# Reading an Antibody Interface on a Mobile Element Protein

## The two sequences and the site

Target, mobile element protein from Bacteria (possibly one domain of it): MTPEPATYLEYRFPAEVISHAVWLYHLFGLSFRDVELILAERGIVVSHESIRQWCLKFGGDFAAKL

Starting antibody, heavy-chain and light-chain variable domains: VH: QVQLQESGPGLVKPSETLSLTCTVSGGSISSGFHVWGWIRQPPGKGLEWIGSILSSGVTNYNPSLKSRVTISVDTSKNQFSLKMNSMTAADTAVYYCARYDPYVLSDSNLKPNLYAKYWGQGTLVTVSS VL: QSALTQPPSVSGAPGQRVAISCTGSSADIGAGNYVHWYQQLPRTAPKLLIYGNNKRPSGVPDRFSGSQSGTSASLVITGLQPEDEADYFCQSIDSSLRAEVFGTGTKVTVL

Residues are numbered sequentially along each chain as shown, not by an antibody numbering scheme. Every structure and every outcome below is computed, and nothing has been measured at the bench.

The site on the target is mostly helical. Its helices present a greasy, aromatic surface that includes Val22, Trp23, Leu24, Leu27 and Phe28, with Ala15, Ile18 and Phe58 also in the site. Polar and charged residues border it: Glu16, Ser19, His20, His26, Glu41 and Arg42. Loop residues Gly29, Leu30, Ile44 and Gly60 complete it. A surface like this generally suits nonpolar and aromatic side chains, with a few well-placed polar groups at the border.

For the starting antibody, the model gives no placement reliable enough to read contacts from. Each step below changes one or two residues in the current parent sequence, which is replaced only when a variant is favored over it.

## CDR-H2 and CDR-H3

Step 1 makes two heavy-chain swaps: lysine in place of Ser56 in CDR-H2, and glycine in place of Ser108 in CDR-H3. The first adds a long, positively charged side chain, and the second removes a small polar one. What either serine touches cannot be read from the parent model.

The calculation is indifferent to the pair, and the parent sequence stays. The variant has no reliable placement either, so the contacts cannot explain the result.

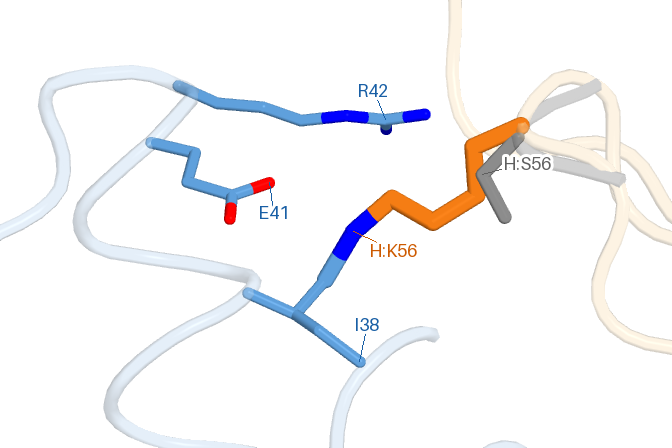
Lysine (orange) in place of heavy-chain Ser56 (gray), with the target's Ile38, Glu41 and Arg42 in blue and the old binder laid onto the new pose. The close-ups each come from a single predicted structure, whose polar contacts are dashed; some don't hold up in repeat predictions, and the text doesn't count them.

Step 2 again changes two heavy-chain positions, both in CDR-H2: alanine in place of Ser55 and tyrosine in place of Asn60. One swap removes a hydroxyl group, while the other puts a bulky aromatic ring where a compact polar side chain was. The parent contacts remain unreadable.

This pair is disfavored by the calculation, and the parent sequence is kept. No dependable contacts appear for the variant, and because the swaps came together, neither can be singled out.

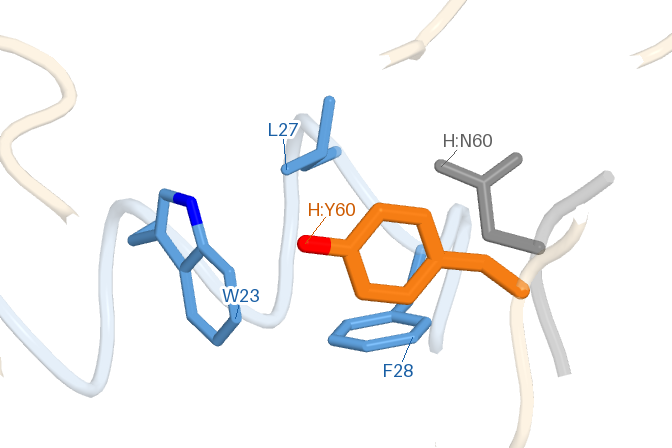
Tyrosine (orange) in place of heavy-chain Asn60 (gray), with the target's Trp23, Leu27 and Phe28 in blue.

## The light-chain loop, CDR-L3

Step 3 moves to the light-chain, with isoleucine in place of Ser95 in CDR-L3. A small polar residue gives way to a larger, nonpolar one. The contacts of the old serine are not known with any confidence.

The calculation favors this swap, and the variant becomes the parent sequence. Light-chain Ile95 is now modelled against the target's Phe62, a nonpolar pairing that serine could not match as well, which is a likely reason for the gain.

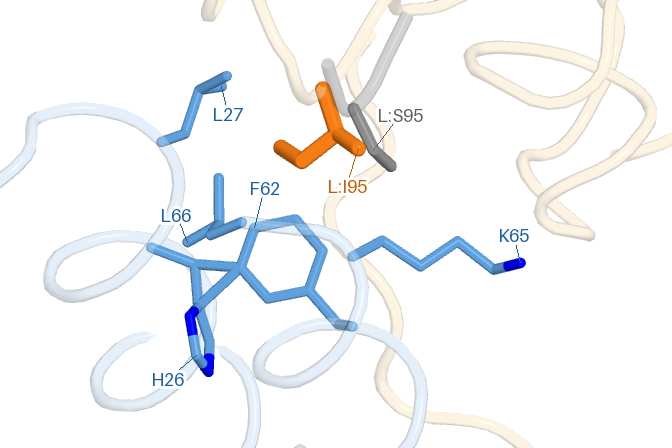
Isoleucine (orange) in place of light-chain Ser95 (gray), with the target's His26, Leu27, Phe62, Lys65 and Leu66 in blue.

## CDR-H1 and CDR-H3 near Arg42 and His20

Step 4 pairs two heavy-chain swaps: glutamine in place of Gly32 in CDR-H1, and aspartate in place of Pro102 in CDR-H3. In the parent model, the backbone of Gly32 hydrogen-bonds to the target's Arg42, while Pro102 rests against the target's His20 and Trp23.

Together these are disfavored by the calculation, so the parent sequence carries on. The variant's placement is too uncertain to show what replaces the old contacts. A charged aspartate is probably a poor substitute for proline beside Trp23, but the glutamine may share the blame.

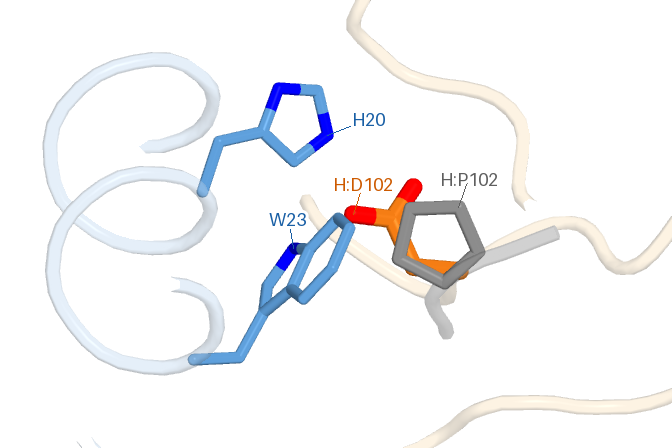
Aspartate (orange) in place of heavy-chain Pro102 (gray), laid onto the earlier design's pose, with the target's His20 and Trp23 in blue.

Step 5 is a single heavy-chain swap in CDR-H1, tryptophan in place of Phe33. The phenylalanine lies against the target's His20, Leu39, Arg42 and Ile44. Its replacement is also aromatic, but larger.

The calculation sees no real difference, and the parent sequence is unchanged. Trp33 is modelled against the same target residues, so either aromatic side chain seems able to cover this patch.

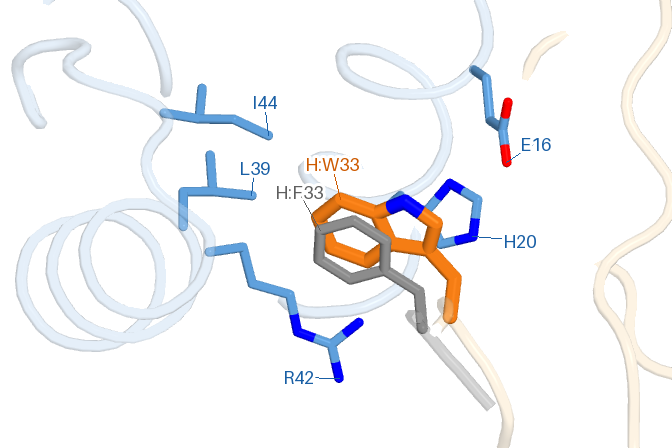
Tryptophan (orange) in place of heavy-chain Phe33 (gray), with the target's Glu16, His20, Leu39, Arg42 and Ile44 in blue.

## Polar and nonpolar contacts across three loops

Step 6 brings aspartate in place of heavy-chain Ser55 in CDR-H2 and proline in place of heavy-chain Leu110 in CDR-H3. Ser55 hydrogen-bonds to the target's Arg42, and Leu110 packs against the target's Ser19 and Phe58.

The combined variant comes out level with the parent sequence, which is retained. Asp55 now forms a salt bridge with Arg42, as opposite charges allow, and Pro110 keeps the neighbors that Leu110 had. Elsewhere, light-chain Asn33 gains contact with the target's Phe62, while heavy-chain Pro102 loses its contact with His20. A stronger-looking charge pair therefore brings no net predicted benefit here.

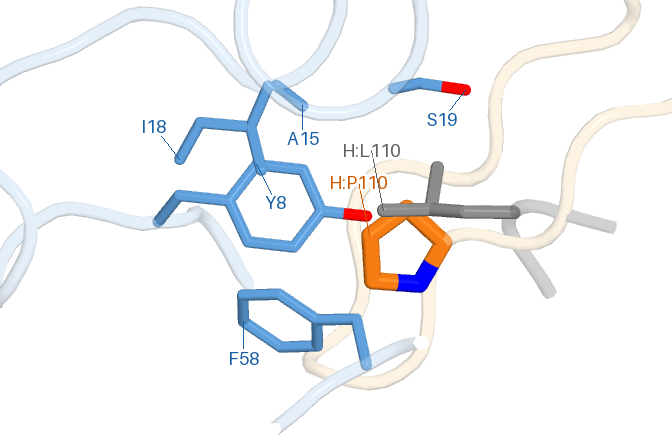
Proline (orange) in place of heavy-chain Leu110 (gray), with the target's Tyr8, Ala15, Ile18, Ser19 and Phe58 in blue.

Step 7 puts lysine in place of light-chain Arg98 in CDR-L3. The arginine side chain hydrogen-bonds to the backbone of the target's His26 and also packs on the target's Leu27 and Gly29. Lysine preserves the positive charge but has a different end group.

This swap is disfavored by the calculation, and Arg98 remains in the parent sequence. No trustworthy contacts can be read for Lys98. Since the charge is the same, the arginine's particular shape and hydrogen-bonding group probably matter more than charge alone.

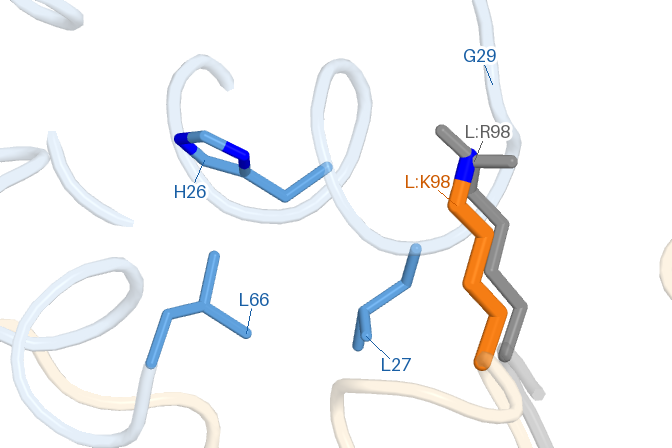
Lysine (orange) in place of light-chain Arg98 (gray), with the target's His26, Leu27, Gly29 and Leu66 in blue.

Step 8 returns to heavy-chain CDR-H3, with serine in place of Val104. The valine makes only slight contact with the target's Glu16 and His20.

Here the calculation finds nothing to choose between the two, and the parent sequence stands. Ser104 has no lasting contact with the target. The likely reading is that there was little contact to lose.

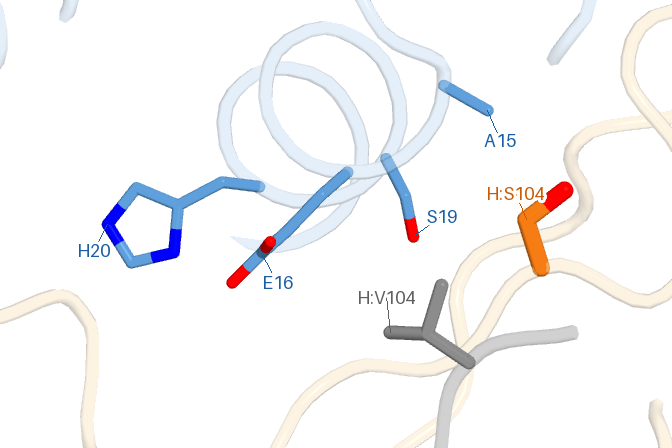
Serine (orange) in place of heavy-chain Val104 (gray), with the target's Ala15, Glu16, Ser19 and His20 in blue.

## CDR-H2 against the aromatic helix, and the CDR-H3 loop

Step 9 makes two heavy-chain swaps: isoleucine in place of Leu54 in CDR-H2, and serine in place of Asp107 in CDR-H3. Leu54 packs against the target's Leu24 and Phe28, whereas Asp107 has no stable partner on the target.

The pair is favored by the calculation and becomes the parent sequence. Ile54 now sits against the target's Trp23 and Phe28, and Ser107 only grazes the target's Tyr8. Heavy-chain Phe33 exchanges the target's Leu39 for Glu16, while heavy-chain Pro102 gives up both His20 and Trp23. The new contact between Ile54 and Trp23 is a plausible source of the gain, but this step alone cannot divide the credit.

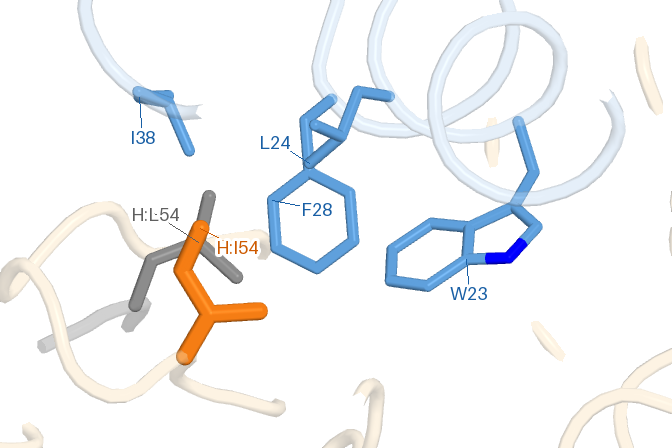
Isoleucine (orange) in place of heavy-chain Leu54 (gray), with the target's Trp23, Leu24, Phe28 and Ile38 in blue.

Step 10 places tryptophan in place of heavy-chain Ser108 in CDR-H3. The serine has only light contact with the target's Tyr8 and Phe58, and the replacement is far larger.

The calculation disfavors it, and Ser108 stays. Trp108 does pack on the target's Tyr11, and heavy-chain Val104 gains contact with the target's Glu16. These added contacts do not explain the loss; the bulk of tryptophan may cost more than it returns.

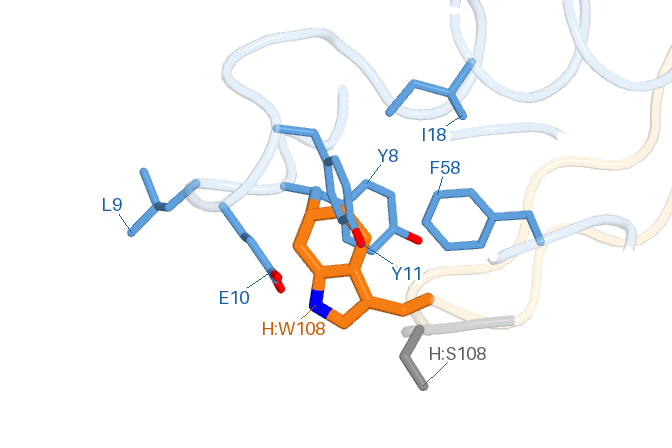
Tryptophan (orange) in place of heavy-chain Ser108 (gray), with the target's Tyr8, Leu9, Glu10, Tyr11, Ile18 and Phe58 in blue.

## CDR-H1 beside the helices, with CDR-H3 alongside

Step 11 has serine in place of heavy-chain Phe33 in CDR-H1. In the current parent sequence, Phe33 packs against the target's Glu16, Val17, His20 and Ile44.

The swap is disfavored by the calculation, and Phe33 is kept. Ser33 retains only His20 from that group, and the modelled pose shifts. Losing a large aromatic surface is the likely cause.

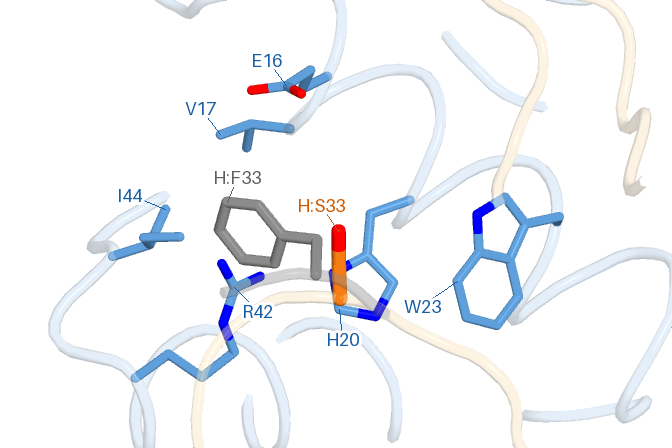
Serine (orange) in place of heavy-chain Phe33 (gray), with the target's Glu16, Val17, His20, Trp23, Arg42 and Ile44 in blue.

Step 12 revisits heavy-chain position 104 in CDR-H3, with threonine in place of Val104. In this parent model the valine packs on the target's Ala15. Threonine is similar in size but more polar.

The result is a near tie, and the parent sequence is not replaced. Thr104 keeps no steady contact with the target, although heavy-chain Pro102 gains one with Trp23. As with serine earlier, the contact at position 104 appears dispensable.

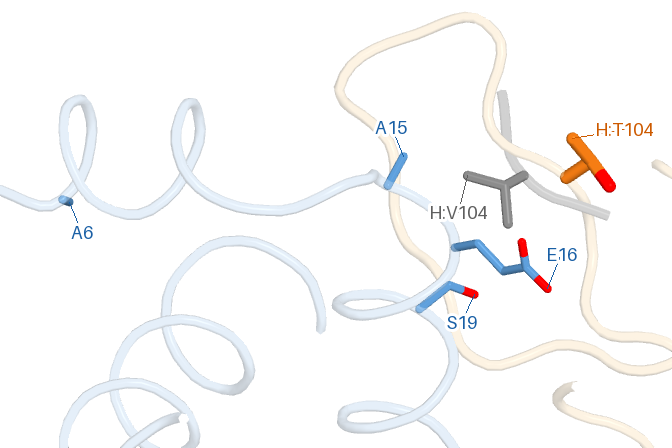
Threonine (orange) in place of heavy-chain Val104 (gray), with the target's Ala6, Ala15, Glu16 and Ser19 in blue.

Step 13 trims a CDR-H1 side chain, with alanine in place of heavy-chain Val35. The valine packs on the target's Trp23 and Phe28, at the aromatic part of the site.

The calculation strongly favors alanine, and this variant becomes the parent sequence. Ala35 still meets Trp23 and Phe28. Around it, heavy-chain Ile54 gains the target's Leu24 and heavy-chain Pro102 gains Trp23, while heavy-chain Val58 loses Phe28. The smaller side chain may leave its neighbors room to settle more closely.

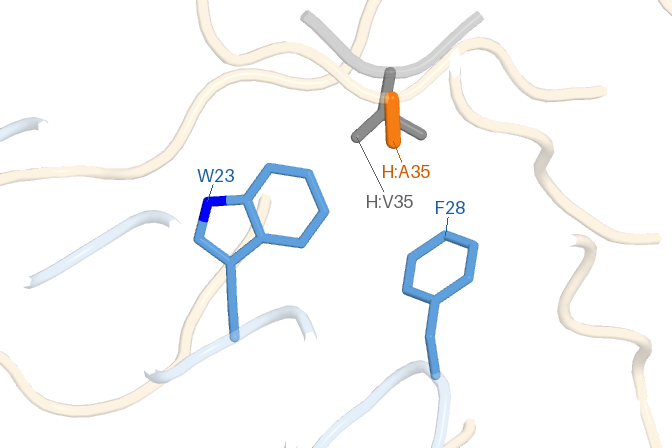
Alanine (orange) in place of heavy-chain Val35 (gray), with the target's Trp23 and Phe28 in blue.

Step 14 combines serine in place of heavy-chain Phe33 in CDR-H1 with methionine in place of heavy-chain Ser107 in CDR-H3. Phe33 again packs on the target's Glu16, Val17, His20 and Ile44, while Ser107 lightly touches the target's Ala15 and Phe58.

This pair is strongly disfavored by the calculation, leaving the parent sequence in place. Ser33 is reduced to His20 once more, while Met107 packs on the target's Ile18 and Phe58. The lost aromatic surface fits the result of step 11, but the methionine's own effect is not isolated.

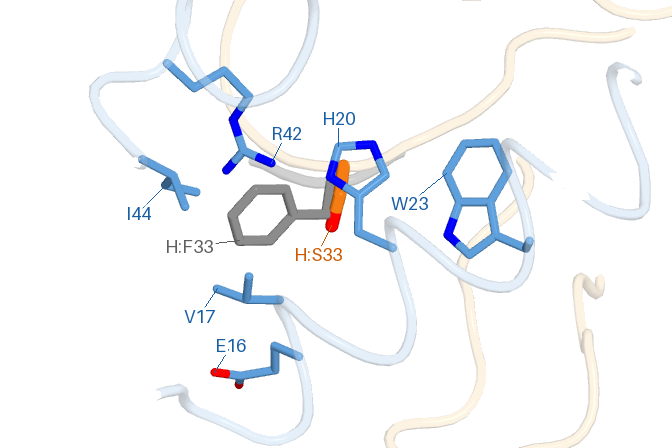
Serine (orange) in place of heavy-chain Phe33 (gray), with the target's Glu16, Val17, His20, Trp23, Arg42 and Ile44 in blue.

Step 15 puts aspartate in place of heavy-chain Ser107 in CDR-H3, restoring the residue that stood there at the start. Ser107 has only its light contacts with the target's Ala15 and Phe58.

The calculation rates the two about equally, and the parent sequence keeps its serine. Asp107 has the same light contacts, and heavy-chain Val58 regains Phe28. With so little contact at this position, a small effect is unsurprising.

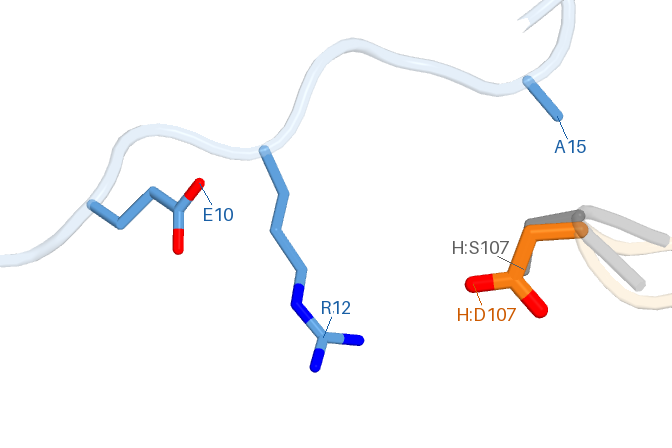
Aspartate (orange) in place of heavy-chain Ser107 (gray), with the target's Glu10, Arg12 and Ala15 in blue.

## The assembled interface

The best design overall is the one from step 13. It differs from the start by light-chain Ile95 and heavy-chain Ile54, Ser107 and Ala35. The calculation strongly favors it over the starting antibody, and its modelled interface is confident.

Final antibody, heavy-chain and light-chain variable domains: VH: QVQLQESGPGLVKPSETLSLTCTVSGGSISSGFHAWGWIRQPPGKGLEWIGSIISSGVTNYNPSLKSRVTISVDTSKNQFSLKMNSMTAADTAVYYCARYDPYVLSSSNLKPNLYAKYWGQGTLVTVSS VL: QSALTQPPSVSGAPGQRVAISCTGSSADIGAGNYVHWYQQLPRTAPKLLIYGNNKRPSGVPDRFSGSQSGTSASLVITGLQPEDEADYFCQSIDISLRAEVFGTGTKVTVL

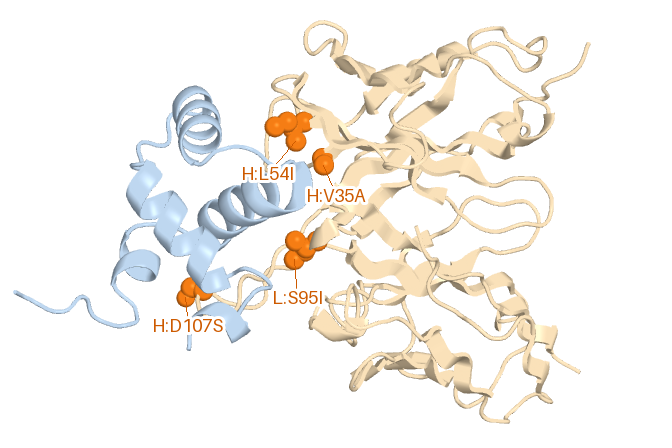
The whole final complex, with the target pale blue, the binder pale orange and the side chains that differ from the start shown as orange spheres.

## What this target wants from a binder

The predictions favor a nonpolar heavy-chain center against the target's Trp23, Leu24, Leu27 and Phe28. Position 35 should be small, since alanine is strongly favored over valine. Isoleucine suits position 54, although it arrived together with Ser107. Step 15 finds serine and aspartate nearly equal at 107, which hints that Ile54 brought much of that gain. Pro102, Pro112 and Leu114 also pack here; the last two were never varied, and aspartate at 102 was disfavored only alongside a swap at Gly32.

Heavy-chain position 33 needs a large aromatic side chain: phenylalanine and tryptophan score alike, while serine is disfavored alone and in combination. Beside it, the backbone of Gly32 reaches Arg42. At position 55, exchanging serine's hydrogen bond to Arg42 for aspartate's salt bridge brought no overall gain, though Leu110 changed in the same step.

Asn60 uses its side chain to hydrogen-bond to the backbone of Leu27 in the final model. Keeping it is prudent, but tyrosine there was tried only together with a swap at Ser55.

On the light-chain, the predictions favor arginine over lysine at 98, next to Leu27 and Gly29, and isoleucine over serine at 95. Ile95 has no listed contact in the final model, so the source of its benefit is less certain.

Heavy-chain positions 104 and 107 look tolerant, and offer little to gain from the small swaps tried. At 108 a small residue seems wise, and tryptophan is best avoided. Above all, the predictions advise against giving up the aromatic ring at 33 or crowding position 35.